User: Here is a target, a DUF465 domain-containing protein from Roseovarius, and a nanobody of 120 residues meant to bind it.
Target: MSQLPKEFYDEFPDHADQIKKLEAENPDFRAKALRYHELQRAAHRAEMDEEPQSQEADVEMMKERDTMRDELMRHIMI
Starting nanobody: QVQLQESGGGLVQAGGSLRLSCAASGSDLSGSIVGWYRQAPGKEREFVAGIFYNDETIYADSVKGRFTISRDNDTVYLQMNSLKPEDTAVYYCAAFILRPDGRRPIWTYWGQGTQVTVSS

Predicted starting complex, target first:
Amino acid sequence: MSQLPKEFYDEFPDHADQIKKLEAENPDFRAKALRYHELQRAAHRAEMDEEPQSQEADVEMMKERDTMRDELMRHIMI
Amino acid sequence: QVQLQESGGGLVQAGGSLRLSCAASGSDLSGSIVGWYRQAPGKEREFVAGIFYNDETIYADSVKGRFTISRDNDTVYLQMNSLKPEDTAVYYCAAFILRPDGRRPIWTYWGQGTQVTVSS
Repeated sequence: MSQLPKEFYDEFPDHADQIKKLEAENPDFRAKALRYHELQRAAHRAEMDEEPQSQEADVEMMKERDTMRDELMRHIMI
Repeated sequence: QVQLQESGGGLVQAGGSLRLSCAASGSDLSGSIVGWYRQAPGKEREFVAGIFYNDETIYADSVKGRFTISRDNDTVYLQMNSLKPEDTAVYYCAAFILRPDGRRPIWTYWGQGTQVTVSS
């Protein structure tokens, strides 16, 4: 089973060990973490203005990213 | 660096109420996820209640219905009603500061704690 990318743990420097435990114990957490990471990379491309014609799509993508971050934080903060 | 300060702790009889406050120096908490935690002597820290920047709230089962977390601009509160001796602990607030650019790490900042003692 593949681990989360190394860059993901840099987003949560105070919680790396807890995240590894959650990843091993909770497949739903791992799926959401991977989705969040994907959306963070997509948000970076949008900030660099590489696809300006999709403003509504960019807003919805960033909204989904923020939702995934909140879902992850619900597990991390408990 | 952000500093959090809890206040409002004290000694109260069972069945009583206390209201805790958490404020940040040099910043406000409106853009943050804030949690209350507690730690009794000899026990691990446990989650009590949390509030998200959209004001959605979550509670540990042990306090649901008795405690209410809320936010008033840059201050986060924990209203504790129907207190029990098992609620005795040092209470800490923690802020999970989210950066607008989404690329910076999410940092966790802790307060120093405030003692809550519930006598029978």
Where does the nanobody sit?

Reply: Residues are numbered sequentially along each chain, so antibody numbering schemes don't apply. Everything here, poses and rankings alike, is the output of a structure prediction model; no experiment has tested any of it.

In the starting model, the nanobody covers two neighboring patches of the target. One is a helix carrying R69, D70, M73, R74 and M77, with I78 just after it: greasy methionines flanked by charges. The other runs from E11 through the loop residues F12, P13, D14 and H15. Binder I33 (CDR1), framework Y37 and F47, F52 (CDR2) and F96 (CDR3) lie against the methionine end. Also in CDR2, Y53 hydrogen-bonds to D70 and E56 forms a salt bridge with R74. The rest of CDR3 covers R69 and the loop, and R103 reaches out to H44 and E47.

User: Round 1 is I106T/T108Y, both in CDR3. In terms of predicted binding, is it an improvement or a regression over the incumbent?

Reply: A predicted regression, so the starting design remains the incumbent. I106 had paired backbone to backbone with E11 and rested on F12 and R69; T106 only grazes E11 and P13. T108 had hydrogen bonds to D14 and H15, while Y108 makes just slight contact with H15. A likely reason is that threonine is smaller and more polar than isoleucine, a poor match for F12. The pair doesn't show which mutation did the harm.

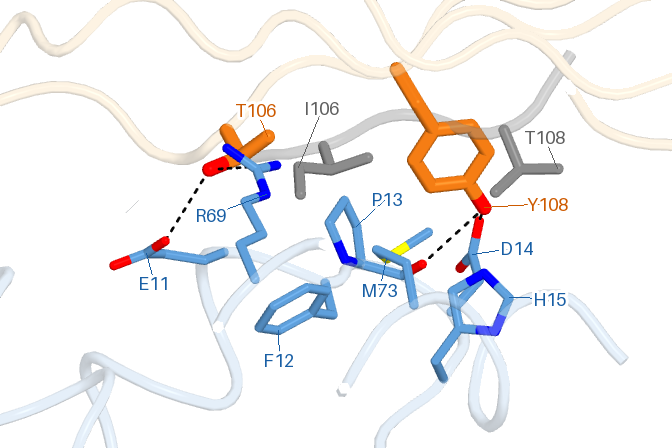
Close-up of I106T/T108Y, with old side chains gray, new ones orange and target residues E11, F12, P13, D14, H15, R69 and M73 blue. The close-ups each come from a single predicted structure, whose polar contacts are dashed; only those that persist from model to model count as bonds in the text.

User: Round 2 is G35M, in CDR1. Where does it land relative to the incumbent?

Reply: Below it, by prediction, and G35 stays. G35 sits near target M77 with only slight contact. With M35, the model no longer settles on a dependable pose, so there are no new contacts to interpret. Glycine has no side chain, so methionine's added bulk may be what this spot can't accommodate.

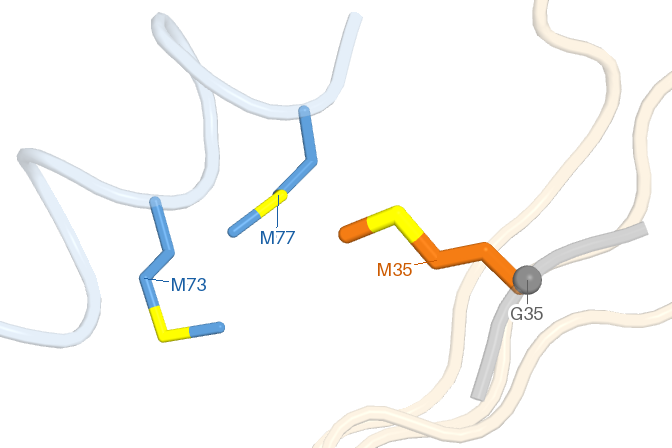
Close-up of G35M, with target residues M73 and M77.

User: Round 3 is I58F/W107F, one mutation in CDR2 and one in CDR3. Does it leave predicted binding unchanged?

Reply: No, predicted binding goes up, and both mutations carry forward. I58 made only light contact with R74 and M77; F58 lies firmly against both and reaches I78 too. F107 keeps the contact with P13 that W107 had. F52 shifts from M77 to M73. The larger aromatic ring at 58 plausibly suits this greasy end of the helix, though the two mutations were not separated.

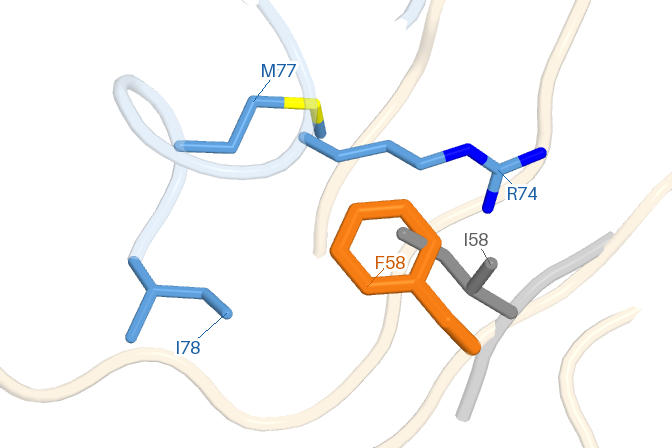
Close-up of I58F, with target residues R74, M77 and I78.

User: Round 4 is P105I, in CDR3. Claim: it is predicted to bind better than the incumbent. Agree or disagree?

Reply: Disagree; the two are predicted to be about equal, and P105 stays. Both P105 and I105 rest on E11 and P13. Elsewhere, I106 gains contact with M73, but R103 loses its salt bridge with E47 and R104 comes near R65, another positive charge. One nonpolar side chain replacing another probably explains why so little changes.

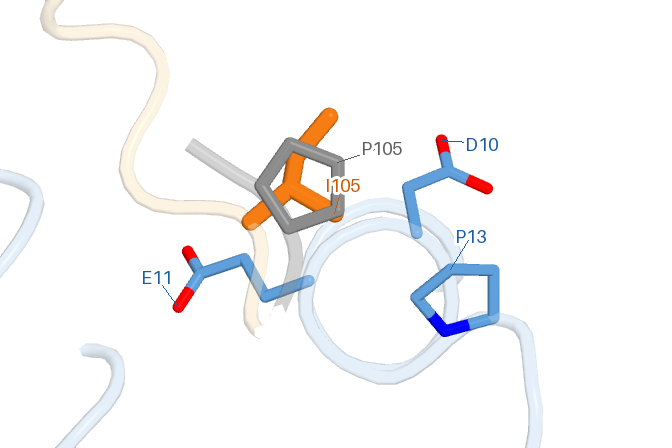
Close-up of P105I, with target residues D10, E11 and P13.

User: Round 5 is Y53S/G102R, in CDR2 and CDR3. Is it predicted to bind the target less or more avidly than the incumbent?

Reply: Equally avidly, as far as the prediction can tell, so neither mutation is kept. S53 retains the hydrogen bond to D70 but loses the tyrosine's packing there. G102 had offered only a backbone hydrogen bond to Q40; R102 forms a salt bridge with E47 and lies along R65, whose charge matches its own. Two older salt bridges disappear, R103 with E47 and E56 with R74. The new charge pairing may simply offset those losses.

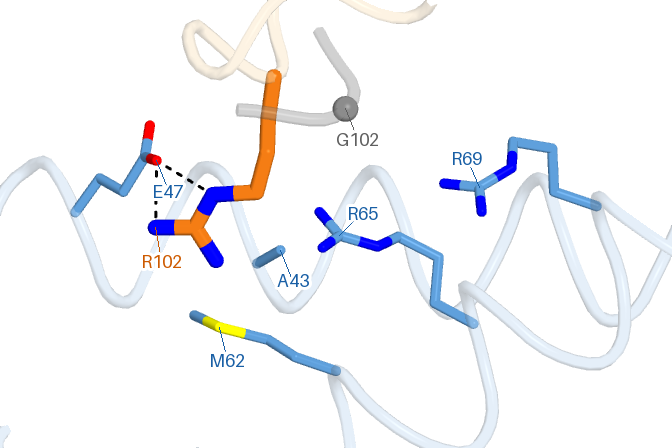
Close-up of G102R, with target residues A43, E47, M62, R65 and R69.

User: Round 6 is Y53R, in CDR2. In terms of predicted binding, is it an improvement or a regression?

Reply: Neither; it is predicted to perform on par, and Y53 stays. Y53 had a hydrogen bond to D70 and packed against it. R53 forms a salt bridge with D70 instead, but also sits near the positive R69. E56 loses its salt bridge with R74, and F107 leaves P13. Attraction to D70 is probably balanced by the repulsion and the lost contacts.

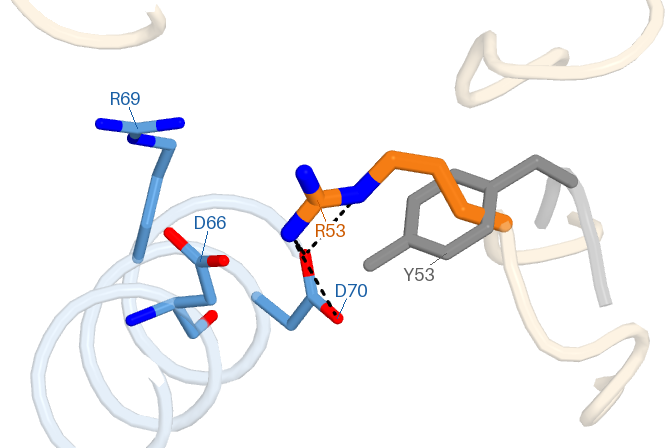
Close-up of Y53R, with target residues D66, R69 and D70.

User: Round 7 is I33V/V34I/F58I/F96I, spread over all three CDRs. Where does it land relative to the incumbent?

Reply: Below it, by prediction, and none of the four is kept. V33 holds M77 but loses M73. I34 has no steady contact, where V34 had a slight one with M77. I58 falls back to light contact with R74 and M77 and gives up I78. I96 still covers M73 and M77. The smaller side chains at 33 and 58 probably fill the greasy patch less well, but four mutations at once leave the blame shared.

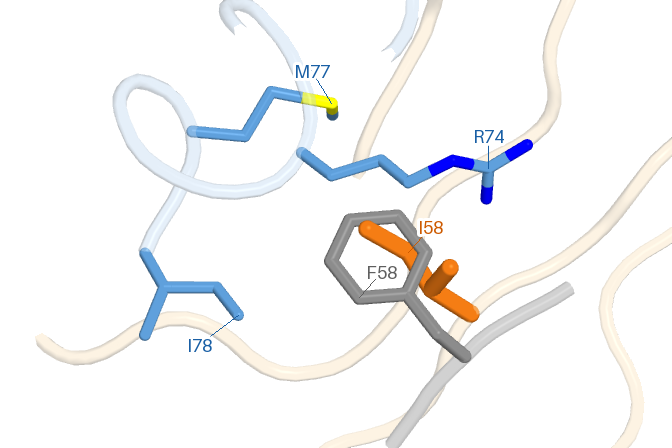
Close-up of F58I, with target residues R74, M77 and I78.

User: Round 8 is F52L, in CDR2. Does it leave predicted binding unchanged?

Reply: No, predicted binding goes up, and L52 carries forward. F52 touched D70, M73 and R74; L52 keeps D70 and R74 but lets go of M73. Around it, Y53 trades its earlier hydrogen bond and packing at D70 for a backbone hydrogen bond, and N54 adds another from its own backbone. The smaller leucine may let the loop sit closer to D70. As the only mutation, it earns the credit here.

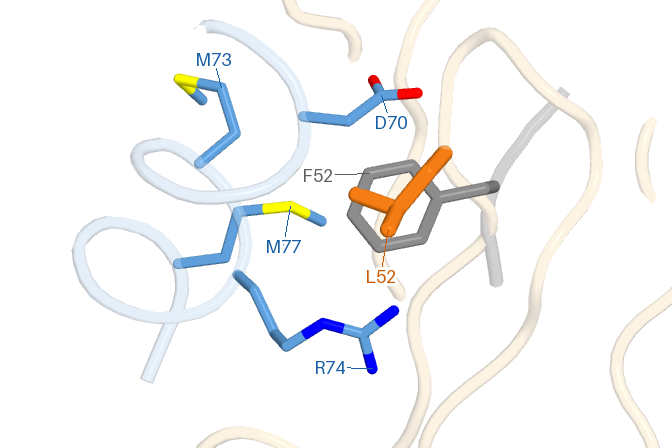
Close-up of F52L, with target residues D70, M73, R74 and M77.

User: Round 9 is F96Y/D101P/P105I/T108Y, all in CDR3. Claim: it is predicted to bind better than the incumbent. Agree or disagree?

Reply: Agree, it is predicted to bind better, and all four carry forward. Y96 keeps F96's contacts with H15, M73 and M77 and adds a hydrogen bond to H15. P101 touches E47 as lightly as D101 did. I105 moves from E11 and P13 to R69 and M73. Y108 rests on H15, without T108's hydrogen bonds to D14 and H15. I106 loses both its backbone pairing with E11 and its contact with F12. Tyrosine's added polar group at 96 is a plausible contributor, but the gain belongs to the set.

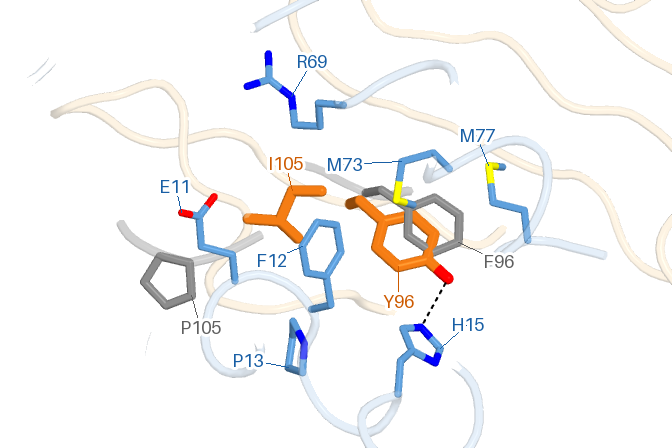
Close-up of F96Y and P105I, with target residues E11, F12, P13, H15, R69, M73 and M77.

User: Round 10 is V34L/L52I, in CDR1 and CDR2. Is it predicted to bind less or more avidly than the incumbent?

Reply: Less avidly, by a large predicted margin, so V34 and L52 stay. Yet L34 grazes M77 just as V34 did, and I52 still rests on D70 and R74. What disappears is N54's backbone hydrogen bond to D70 and R103's salt bridge with D66. Those losses point the right way, but the contacts don't fully explain so large a drop.

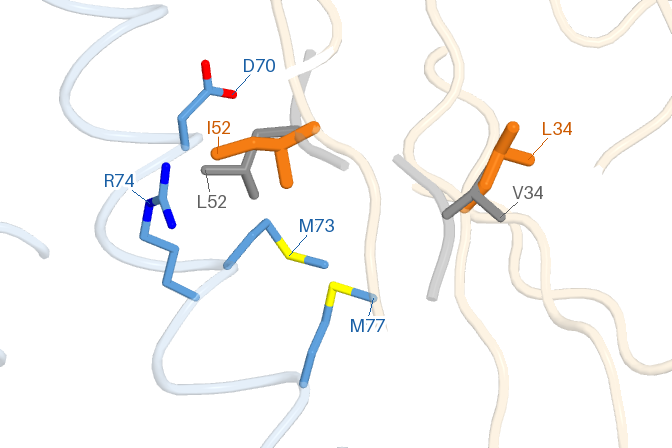
Close-up of V34L and L52I, with target residues D70, M73, R74 and M77.

User: Round 11 is R103G/I105R, both in CDR3. In terms of predicted binding, is it an improvement or a regression?

Reply: A predicted regression, and both original residues stay. R103 had a salt bridge with D66 and a backbone hydrogen bond to R69, despite sitting near R65; G103 has no steady contact. I105 leaves R69 and M73, and R105 lies against D10 instead. I106 regains E11, F12 and R69, but that doesn't rescue the prediction. Losing the charge that paired with D66 is a likely part of the cost.

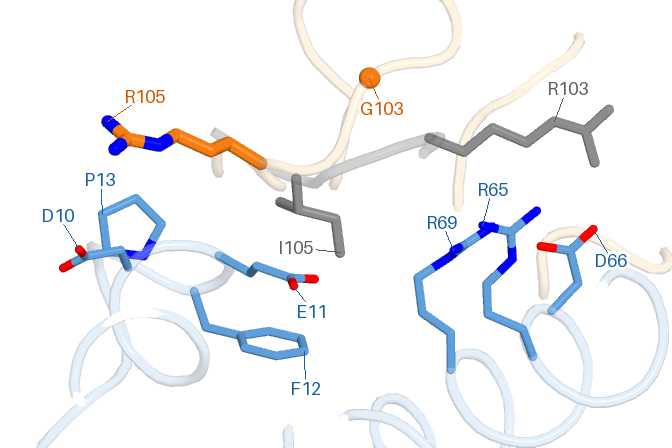
Close-up of R103G and I105R, with target residues D10, E11, F12, P13, R65, D66 and R69.

User: Round 12 is G35S/L98I, in CDR1 and CDR3. Where does it land relative to the incumbent?

Reply: Far below it, by prediction, so G35 and L98 stay. The mutated positions look almost unchanged: S35 touches M77 as slightly as G35 did, and I98 covers R69 as L98 did. Y37 loses its packing on M77, and Y108 loses H15. The contacts offer no clear cause for a drop this size.

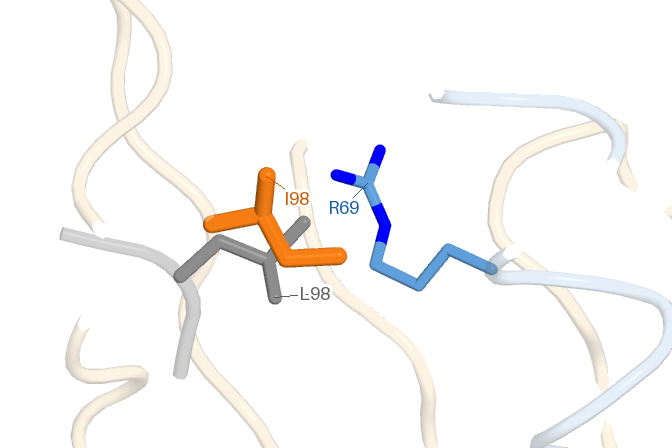
Close-up of L98I, with target residue R69.

User: Round 13 is T57F/F58W/R104L/I105A, two mutations in CDR2 and two in CDR3. Does it leave predicted binding unchanged?

Reply: No, predicted binding goes down, and by a lot; none is kept. F57 meets R74 only lightly, as T57 did. W58 keeps R74 and M77 but loses I78. L104 swaps E11 for Q40, and A105 loses I105's contacts with R69 and M73 altogether. The backbone hydrogen bonds from Y53 and N54 to D70 also vanish. Alanine is probably too small to fill the space at 105, though the loss can't be assigned to any one mutation.

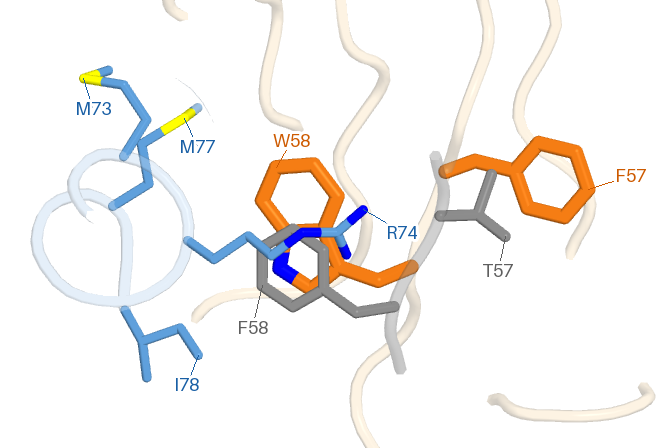
Close-up of T57F and F58W, with target residues M73, R74, M77 and I78.

User: Round 14 is I33V/L98V, in CDR1 and CDR3. Claim: it is predicted to bind better than the incumbent. Agree or disagree?

Reply: Disagree; it is predicted to bind worse, and I33 and L98 stay. V33 still covers M73 and M77, but V98 only brushes R69, which L98 had covered. R103 loses its salt bridge with D66, and G102 its backbone hydrogen bond to Q40. Valine's shorter side chain may reach R69 less well, but the two mutations arrive together.

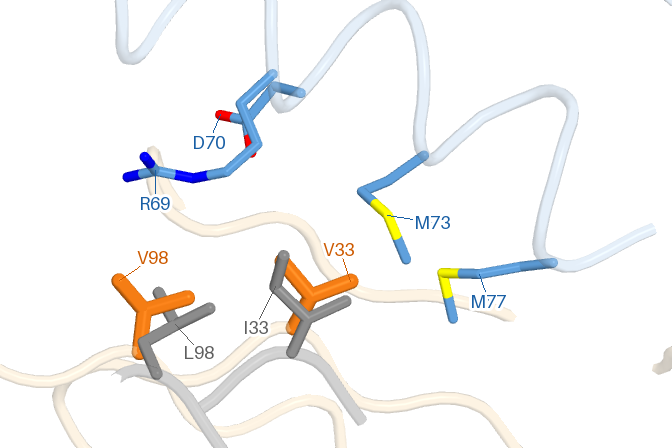
Close-up of I33V and L98V, with target residues R69, D70, M73 and M77.

User: Round 15 is N54D/F107I, in CDR2 and CDR3. Is it predicted to bind less or more avidly than the incumbent?

Reply: Less avidly, by prediction, so N54 and F107 stay. D54 keeps the backbone hydrogen bond to D70 but loses N54's second one, and its negative charge now faces D70's. E56 also drops its salt bridge with R74. Position 107 has no steady contact before or after. Repulsion between the two aspartates is the likeliest reason, with F107I not ruled out.

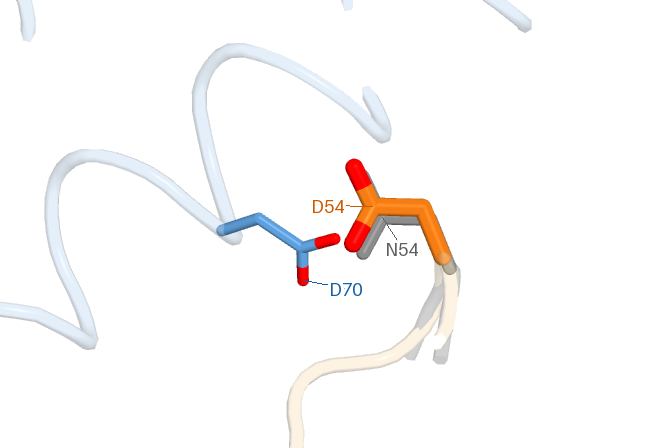
Close-up of N54D, with target residue D70.

User: Round 16 is P101E/F107P, both in CDR3. In terms of predicted binding, is it an improvement or a regression?

Reply: A predicted improvement, and both carry forward. P101 barely met E47; E101 forms a salt bridge with R65, although D66, also negative, is close by. P107 makes slight contact with D14, where F107 had none. I106 recovers its backbone pairing with E11, Y96 reaches F12, and I105 reaches P13. In exchange, Y37 and Y96 lose their packing on M77. The opposite charges of E101 and R65 probably help, but F107P may share the credit.

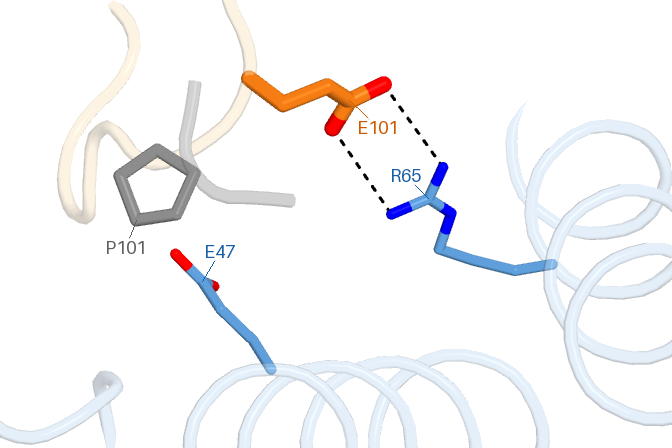
Close-up of P101E, with target residues E47 and R65.

User: Round 17 is G35E/Y108R, in CDR1 and CDR3. Where does it land relative to the incumbent?

Reply: Far below it, by prediction, so G35 and Y108 stay. G35 only grazed M77, while Y108 lay against D14 and H15 and made a backbone hydrogen bond to D14. With both mutated, the model finds no pose it can trust, so the new contacts can't be read. A bulky, charged glutamate beside greasy M77 is a plausible problem, but the share due to Y108R is unknown.

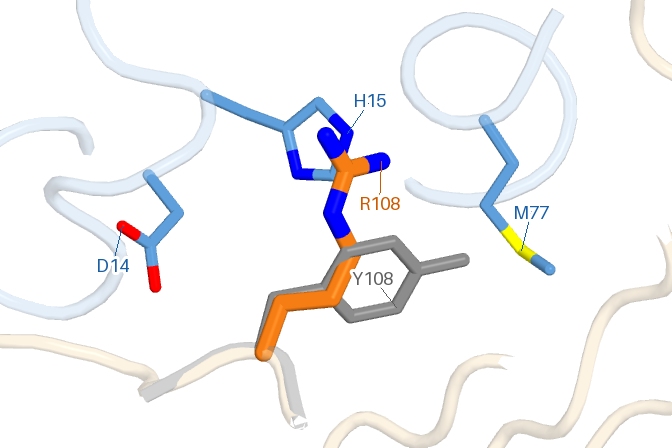
Close-up of Y108R, with the variant laid onto the earlier design's pose and target residues D14, H15 and M77.

User: Round 18 is Y53F/Y96V/L98F/R104Q, one mutation in CDR2 and three in CDR3. Does it leave predicted binding unchanged?

Reply: No, predicted binding goes down by a wide margin, and none is kept. F53 and F98 hold the contacts of the residues they replace. V96 keeps M73 but loses F12 and H15, including the hydrogen bond to H15. R104 had lain along S2, Q3 and P5 and hydrogen-bonded to the backbone of Q3; Q104 only skims E11, Q40 and H44. E101's salt bridge with R65 goes too. The shorter, less interactive side chains at 96 and 104 probably matter most, though the set can't prove it.

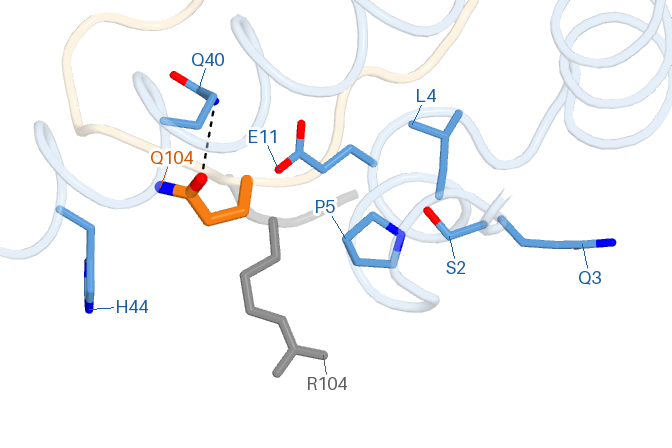
Close-up of R104Q, with target residues S2, Q3, L4, P5, E11, Q40 and H44.

User: Which design stands as the overall best?

Reply: The one from round 16, predicted to bind far better than the starting nanobody. It differs from the start by F52L, I58F, F96Y, D101E, P105I, W107P and T108Y, and its interface is modelled with confidence.
Best design: QVQLQESGGGLVQAGGSLRLSCAASGSDLSGSIVGWYRQAPGKEREFVAGILYNDETFYADSVKGRFTISRDNDTVYLQMNSLKPEDTAVYYCAAYILRPEGRRIIPYYWGQGTQVTVSS

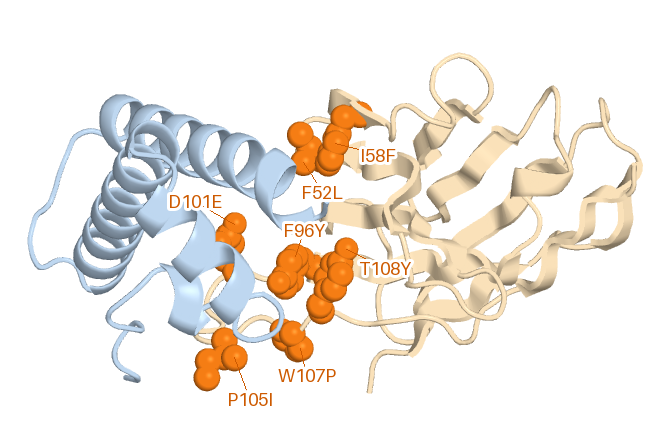
The whole final complex, with the target pale blue, the binder pale orange and the side chains that differ from the start shown as orange spheres.

User: So what does this target want from a binder?

Reply: The predictions favor a greasy surface over M73, M77 and I78, ringed by well-placed polar and charged groups. I33, F47 and F58 cover that end; valine at 33, and isoleucine or tryptophan at 58, appear only in losing sets. Position 35 favors glycine: methionine alone costs the pose, and serine and glutamate each sit in a losing pair.

Near D70, leucine at 52 beats phenylalanine on its own evidence, while isoleucine there appears in a losing pair. Position 53 is more forgiving, since arginine matches tyrosine and serine does so alongside G102R. Position 54 favors asparagine, and an extra negative charge facing D70 looks unwise.

In CDR3, tyrosine at 96 suits H15, leucine at 98 suits R69, and isoleucine at 106 suits E11 and F12. Position 105 favors a nonpolar side chain of some size: proline and isoleucine compare evenly, while alanine and arginine come in losing sets. Glutamate at 101 can pair with R65, and arginine at 104 can reach the S2 to P5 stretch. Tyrosine at 108 works in the best design despite appearing in an early loss; arginine there came with a lost pose. Position 107 makes little contact in the later designs and looks less decisive.

The things to avoid are bulk at 35, shrunken side chains over the greasy patch, and charges facing their own kind without a compensating partner. Most of these lessons come from combined mutations, so they remain leads; only G35M, P105I, Y53R and F52L were judged alone.